Client: The target is a VOC family protein from Parvularculaceae: MNDSPAAGAARKRPNMRLEHVNIVVTAIEPTVRFVTAAFPGWRVRGRGNEPFAGMAREWVHVGDDDNYLALTAYDLPPERKGAARDLKSPAPGLAHVGFEVADIDAVVARLRSAGFEPDKWGADHPFRRNVYFLDGEGLEFEFVEYASDDPAEKNSYAQ

The starting antibody Fv, numbered sequentially along each chain, is: VH: QVQLQQSGAELMKPGASVKISCKATGYTITDDFIEWVKQRPGHGLEWIGEIFPGSGLTNYNEKFKGKATFTADTSSNTAYMQLSSLTSEDSAVYYCARVPLGSGFKIDYWGQGTSVTVSS VL: DIKMTQSPSSMYASLGERVTITCKASQDISGYLSWFQQKPGKSPKTLIYRANKLLDGVPSRFSGSGSGQDYSLTISSLEYEDMGIYYCLQLGSLPYTFGSGTKLEIK

Computed backbone of the complex, before any changes:
């Protein structure tokens, strides 16, 4: 049902939501710069450096009070560094991270002001628009705006 | 060139407050952490805490909670530390230092230091 | 809080001598150890970060080593300008903590 919080109403806790994604990067700053340009309310929330599996690493959380990305960079010698994933490769791995946004044109405008250009736009759909960006670290991000709140329309796979 | 320029020496009375500035040139302070360090003569160095001016994120050494407060003014590219309720134990040289985000926790530049003297 | 035990507290060495200064952390700090030099009346100067990475402009006679809890700074051939106080700092766990310092004098 449609619950609009009034002053003093308790905040509802969903049964489940995607709390974060942790992405391994070669450098943290480019992705932080990208997502904070896209979302003005996003900021570095924390950092740390406790090791994982015996490997030294640095991590940050970037987001708002509710949503964030975790970014991890390992301190590895050059011969042990992995390459960024080839986004056109069929190899298993993360293709992109998608965000639902209220105003895709505003997101695009902010990203263009920060020096990023759309990589491609999604296929036509009667109830959504979506756009893809590369963040300068080799990660792909998708932004989606829906024109409907009806699940039958939002989740339509018919043309 | 990156440089951290701190405010000048302060002579203070017990119970007063003092605000030390750390002005950055050669980079934008919203990109990096600023560390604050205390050095008393003959007592070595103590980490007070840090601020990330781009978000206002702070981490304080518990020993200095309630004593030190970090702020930043991004329009003047300046970080600040305020010390409250001064006592003779606060007489020290105070440094700011930069840690670039994602640098491996590298302190790469230090300010020149600000001497605070609290008369007893 | 992680205690940093720095040794020695002071030392005398001759020009050209190999000098080693150590820091031991009370727990594993995963190589997040920096070394600083401080001359009288001056601010600290960073020499080494991440245990063994040399800052730009620092002479190659300085090197760092170690892992886990045990770290060292080595000056391969002491120069006159190397006199001063050396500090380690762990950046592996909040709050960050310094060693007590090593005063290096040339005899």
């Amino acid at each position: 049902m449609n619950d609009s919080p009034a002053a003093g109403a308790a905040r509802k806790r969903p049964n489940m939501r995607l709390e974060h994604v942790n992405i391994v990067v070669t450098a943290i700053e480019p992705t932080v710069r990208f997502v904070t340009a896209a979302f003005p309310g996003w900021r570095v929330r924390g950092r740390g450096n406790e090791p994982f599996a015996g490997m030294a690493r640095e991590w940050v959380h970037v987001g708002d009070d509710d949503n964030y990305l975790a970014l991890t960079a390992y301190d590895l010698p050059p011969e042990r560094k992995g390459a960024a994933r080839d986004l056109k490769s069929p190899a298993p791995g993360l293709a992109h991270v998608g965000f639902e946004v209220a105003d895709i044109d505003a997101v695009v405008a902010r990203l263009r002001s920060a020096g990023f250009e759309p990589d491609k736009w999604g296929a036509d759909h009667p109830f959504r628009r979506n756009v893809y960006f590369l963040d300068g670290e080799g990660l792909e991000f998708e932004f989606v705006e829906y024109a409907s709140d009806d699940p039958a329309e939002k989740n339509s796979y018919a043309q | 060139q990156v440089q951290l320029q701190q405010s000048g020496a302060e002579l203070m009375k017990p119970g007063a407050s003092v605000k030390i500035s750390c002005k950055a040139t050669g980079y934008t302070i919203t990109d990096d952490f600023i560390e604050w360090v205390k050095q008393r003569p003959g007592h070595g160095l103590e980490w007070i805490g840090e601020i990330f001016p781009g978000s206002g994120l702070t981490n304080y050494n518990e020993k200095f909670k309630g004593k030190a407060t970090f702020t930043a003014d991004t329009s003047s590219n300046t970080a600040y530390m305020q010390l409250s309720s001064l006592t003779s134990e606060d007489s020290a040289v105070y440094y700011c230092a930069r840690v670039p985000l994602g640098s491996g926790f590298k302190i790469d530049y230090w300010g020149q230091g600000t001497s605070v003297t609290v008369s007893s | 809080d992680i205690k940093m035990t720095q040794s020695p507290s002071s030392m005398y060495a001759s020009l050209g001598e190999r000098v080693t200064i150590t820091c031991k952390a009370s727990q594993d700090i995963s190589g997040y150890l920096s070394w600083f030099q401080q001359k009288p009346g001056k601010s600290p100067k960073t020499l080494i970060y991440r245990a063994n990475k040399l800052l730009d402009g620092v002479p190659s006679r300085f090197s760092g080593s170690g892992s886990g809890q045990d770290y060292s700074l080595t000056i391969s051939s002491l120069e006159y300008e190397d006199m001063g106080i050396y500090y380690c700092l762990q950046l592996g766990s909040l709050p960050y903590t310094f060693g007590s310092g090593t005063k290096l004098e040339i005899k």

Consultant: All structures and binding outcomes here are computed predictions, not measurements.

Client: What does heavy-chain F52W do in the first trial?

Consultant: Predicted binding is far weaker than for the starting design. F52, in CDR-H2, rests against target V44, whereas the tryptophan variant cannot be placed reliably on the target. The larger ring may not fit.

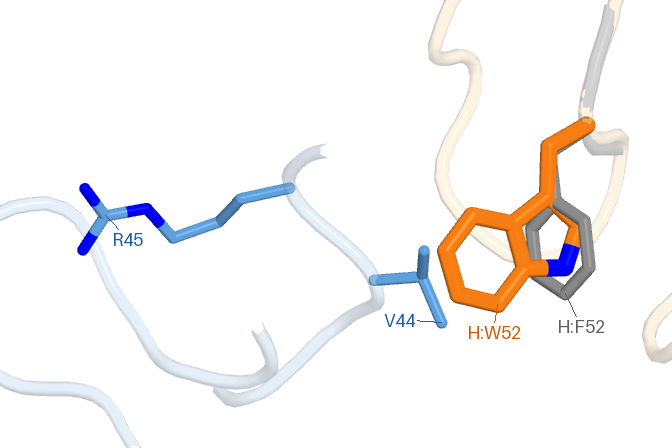
Heavy-chain F52W is overlaid on the earlier pose near target V44 and R45, with the old side chain gray, the new one orange and target residues blue. Here and below, any dashes link polar atoms that lie close in one sampled model; some don't hold up in repeat predictions, and the text doesn't count them.

Client: What about light-chain L91Q?

Consultant: It ranks better and becomes the incumbent. This CDR-L3 residue hydrogen-bonds to target N49 through its backbone both before and after, so the contacts don't explain the gain. Glutamine may suit the polar surroundings better.

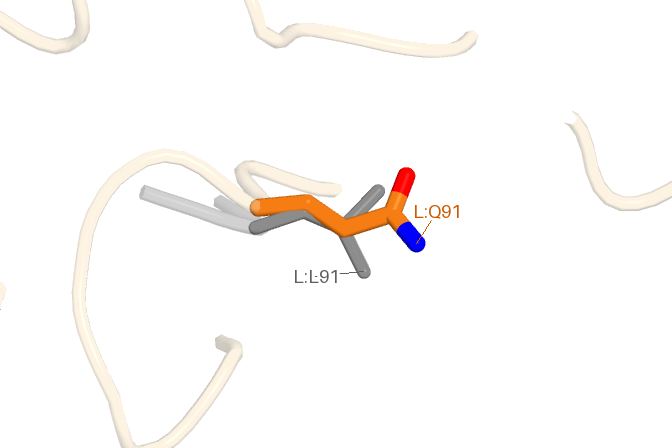
Light-chain L91Q is shown with no target residue near enough to draw.

Client: And next door, light-chain G92Y?

Consultant: Predicted affinity falls sharply. G92 only grazes target N49, and with tyrosine no dependable complex emerges. Perhaps space is tight, or the loop needs a backbone shape that glycine adopts easily.

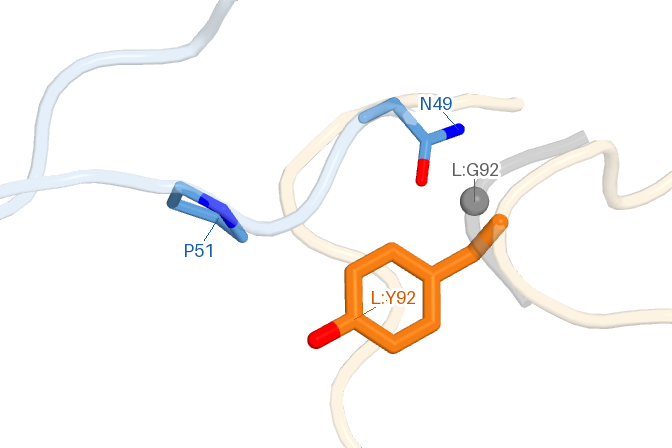
Light-chain G92Y appears beside target N49 and P51.

Client: How does heavy-chain F105V fare?

Consultant: It is a far poorer predicted binder than the incumbent. The CDR-H3 phenylalanine lies against target R47, N49 and E58. Valine leaves the binding mode uncertain, probably because a short, branched side chain cannot cover the same surface as a ring.

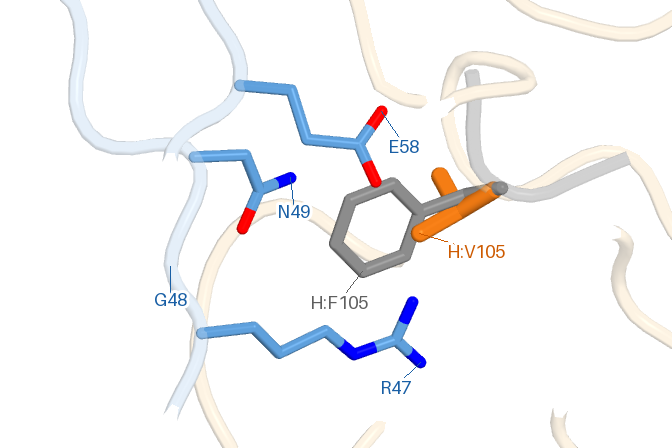
Heavy-chain F105V is drawn with target R47, G48, N49 and E58.

Client: Suppose the edits are heavy-chain V99E+F105S?

Consultant: The pair ranks far worse. In the incumbent, CDR-H3 V99 brushes target R47, which F105 also contacts; the variant has no trustworthy placement. Glutamate could in principle pair with arginine, but losing the ring may outweigh that. Neither edit is tested alone.

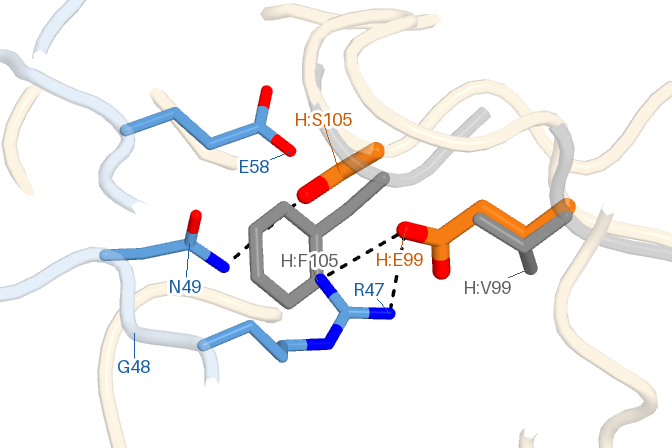
Heavy-chain V99E+F105S is shown with target R47, G48, N49 and E58.

Client: What happens with light-chain G92L?

Consultant: It is predicted to be strongly deleterious. Glycine's light touch on target N49 gives way to an unresolved complex. Leucine and tyrosine both fare badly, suggesting that this position resists bulk, whether aliphatic or aromatic.

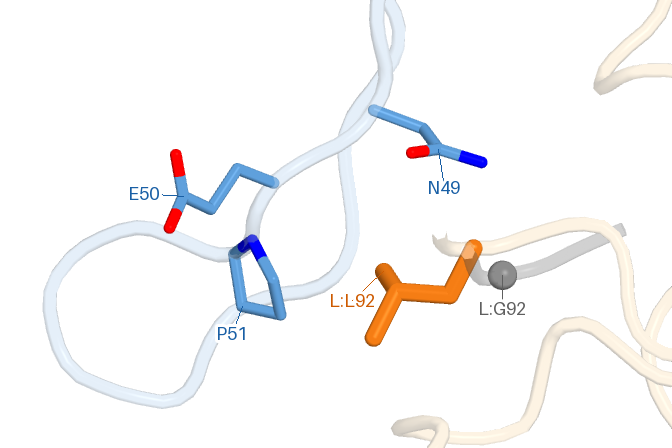
Light-chain G92L sits near target N49, E50 and P51.

Client: And heavy-chain F33Y?

Consultant: Predicted binding is much weaker. F33, in CDR-H1, leans on target R47, which also forms salt bridges with heavy-chain E35 and E50. The variant's contacts are uncertain, but the added hydroxyl might crowd this arrangement or be buried without a partner.

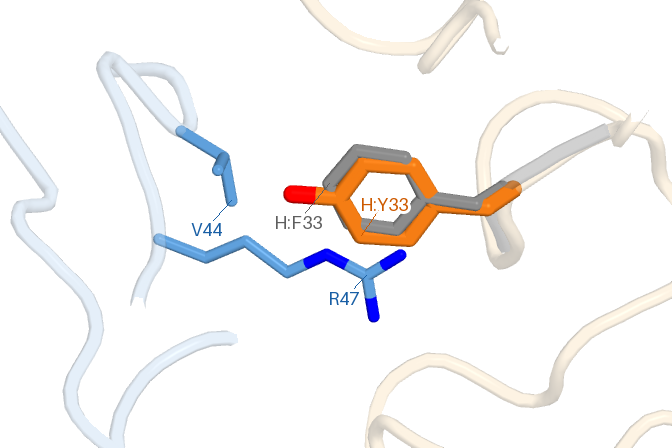
Heavy-chain F33Y is superimposed on the earlier pose beside target V44 and R47.

Client: What comes of light-chain R50S?

Consultant: Predicted affinity falls steeply. R50, in CDR-L2, lies against target D75 and forms a salt bridge with it. Serine has neither the reach nor the charge, which plausibly explains why no convincing complex is predicted.

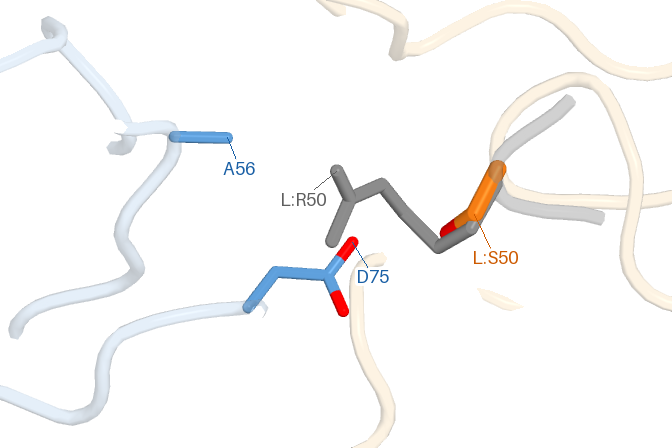
Light-chain R50S appears with target A56 and D75.

Client: How about heavy-chain G54L?

Consultant: That ranks far worse. G54, in CDR-H2, has no consistent target contact, and the variant cannot be positioned with confidence, so contacts offer no explanation. The loop may need glycine to turn.

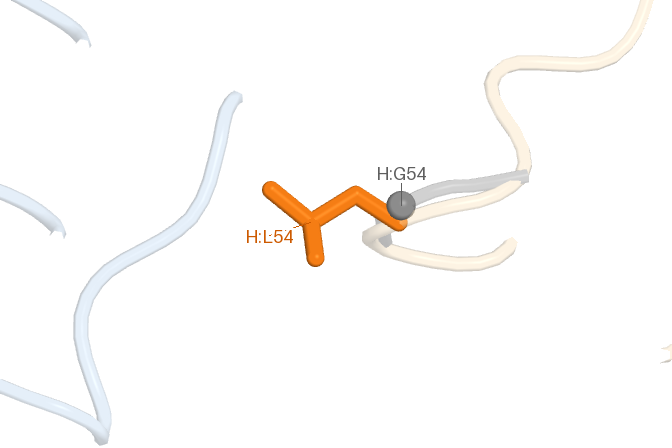
Heavy-chain G54L is laid over the earlier pose, with no target residue close enough to show.

Client: What does light-chain Q91A+G92L give?

Consultant: A much poorer predicted binder. Q91's backbone bonds to target N49 and G92 skims it, while the variant's placement is unclear. G92L alone was already strongly deleterious in the predictions, so alanine fails to rescue it, though its own effect remains unknown.

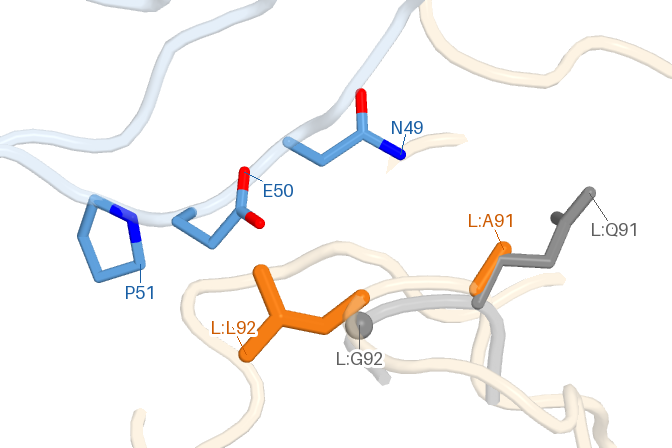
Light-chain Q91A+G92L is drawn near target N49, E50 and P51.

Client: And the charge reversal light-chain K53E?

Consultant: It is predicted to be neutral, and the incumbent keeps K53. This CDR-L2 lysine forms a salt bridge with target D75, whereas glutamate makes no lasting contact. The bridge seems dispensable, perhaps because light-chain R50 is the main partner of D75.

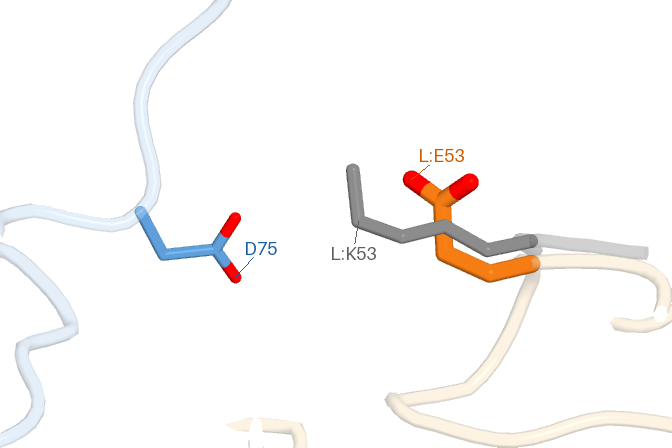
Light-chain K53E is shown with target D75.

Client: Where does heavy-chain L101N+S103N land?

Consultant: It ranks far worse. In CDR-H3, L101 nestles against target V32 and V44, while S103 just reaches target E58. No reliable arrangement emerges for the variant. Putting a polar amide on that hydrophobic patch is the likelier cause, but the trial doesn't separate the edits.

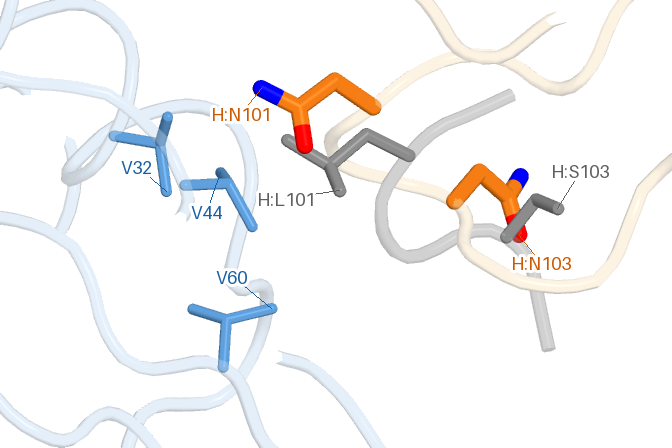
Heavy-chain L101N+S103N appears with target V32, V44 and V60.

Client: What about heavy-chain S103Y alone?

Consultant: Predicted binding is weaker. Serine's marginal contact with target E58 becomes marginal tyrosine contact with target E29 and E58. That doesn't clearly explain the loss, though the ring appears to add bulk without finding a snug fit.

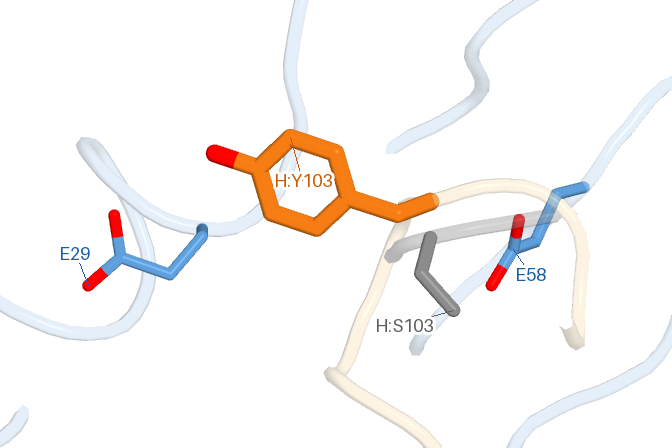
Heavy-chain S103Y is drawn alongside target E29 and E58.

Client: And heavy-chain G102E?

Consultant: This edit is predicted to be highly deleterious. The backbone of G102 hydrogen-bonds to target E58, and with glutamate the complex is poorly defined. A negative charge near target E29 and E58 may be repelled, or the side chain may distort CDR-H3.

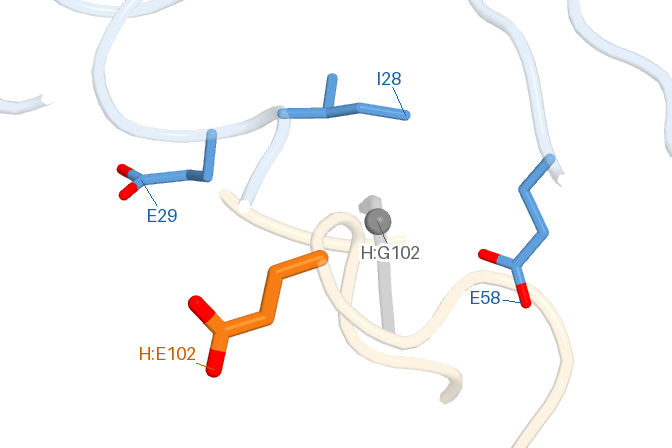
Heavy-chain G102E is shown among target I28, E29 and E58.

Client: How does light-chain Y32F compare?

Consultant: Predicted affinity rises, and the edit joins light-chain L91Q in the incumbent. The CDR-L1 ring stays against target N49 but gives up a hydrogen bond to the backbone of target R57. That loss doesn't explain a gain; possibly the bond never repaid the cost of stripping water from the hydroxyl.

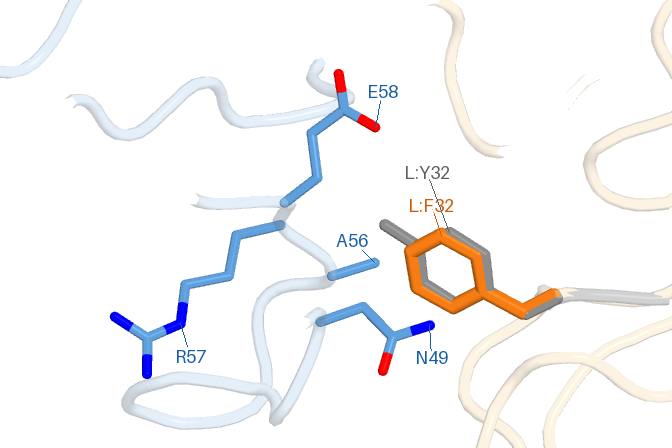
Light-chain Y32F appears with target N49, A56, R57 and E58.

Client: What follows from heavy-chain F52V+L57N?

Consultant: The variant is a better predicted binder, so both edits are kept. In CDR-H2, V52 retains the contact with target V44. L57 lay against target R45 and G46, whereas N57 hydrogen-bonds to the R45 backbone.

Nearby, heavy-chain T30 takes over from heavy-chain S55 in resting against target R43. Heavy-chain D31 gains a salt bridge with R43 and a hydrogen bond to the backbone of target V44. A trimmer CDR-H2 may let CDR-H1 settle closer, but neither edit can be credited alone.

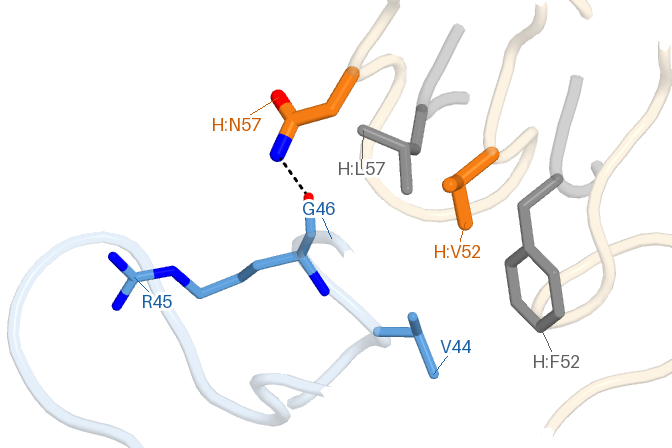
Heavy-chain F52V+L57N is shown beside target V44, R45 and G46.

Client: Which design is best overall?

Consultant: The one combining light-chain L91Q+Y32F with heavy-chain F52V+L57N. Its predicted binding is far stronger than the start's, with moderate confidence in the modelled interface. Its sequence is: VH: QVQLQQSGAELMKPGASVKISCKATGYTITDDFIEWVKQRPGHGLEWIGEIVPGSGNTNYNEKFKGKATFTADTSSNTAYMQLSSLTSEDSAVYYCARVPLGSGFKIDYWGQGTSVTVSS VL: DIKMTQSPSSMYASLGERVTITCKASQDISGFLSWFQQKPGKSPKTLIYRANKLLDGVPSRFSGSGSGQDYSLTISSLEYEDMGIYYCLQQGSLPYTFGSGTKLEIK

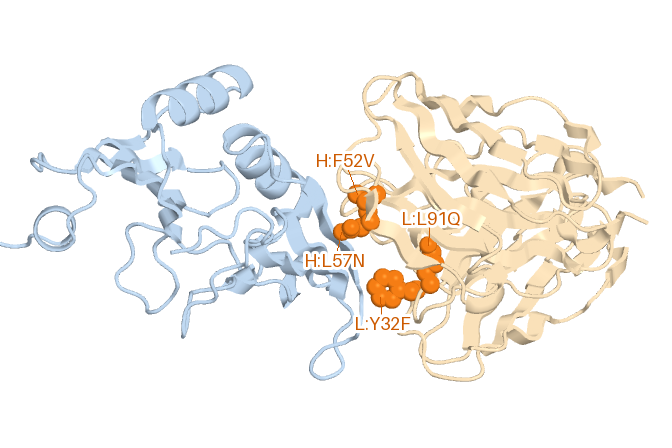
The final complex shows the target in pale blue and the binder in pale orange, with side chains that differ from the start as orange spheres.

Client: So what does this target want from a binder?

Consultant: The predictions favor a grip along target R43 to N49. Around target R47, that means phenylalanines at heavy-chain 33 and 105, plus salt bridges from heavy-chain E35 and E50, which no trial varies. Target N49 takes a plain aromatic ring at light-chain 32 and a backbone hydrogen bond from light-chain 91, where glutamine outranks leucine.

Along target R43 to R45, they favor compact, hydrophobic heavy-chain V52 together with polar N57, supported by acidic heavy-chain D31. Hydrophobic heavy-chain L101 covers target V32 and V44. Target D75 calls for the long, positive side chain of light-chain R50, while light-chain K53 matters less.

The predictions disfavor bulky replacements for the glycines at light-chain 92 and heavy-chain 54. On the heavy chain, they also argue against glutamate at 102, tryptophan at 52, tyrosine at 33 or 103, and giving up the ring at 105.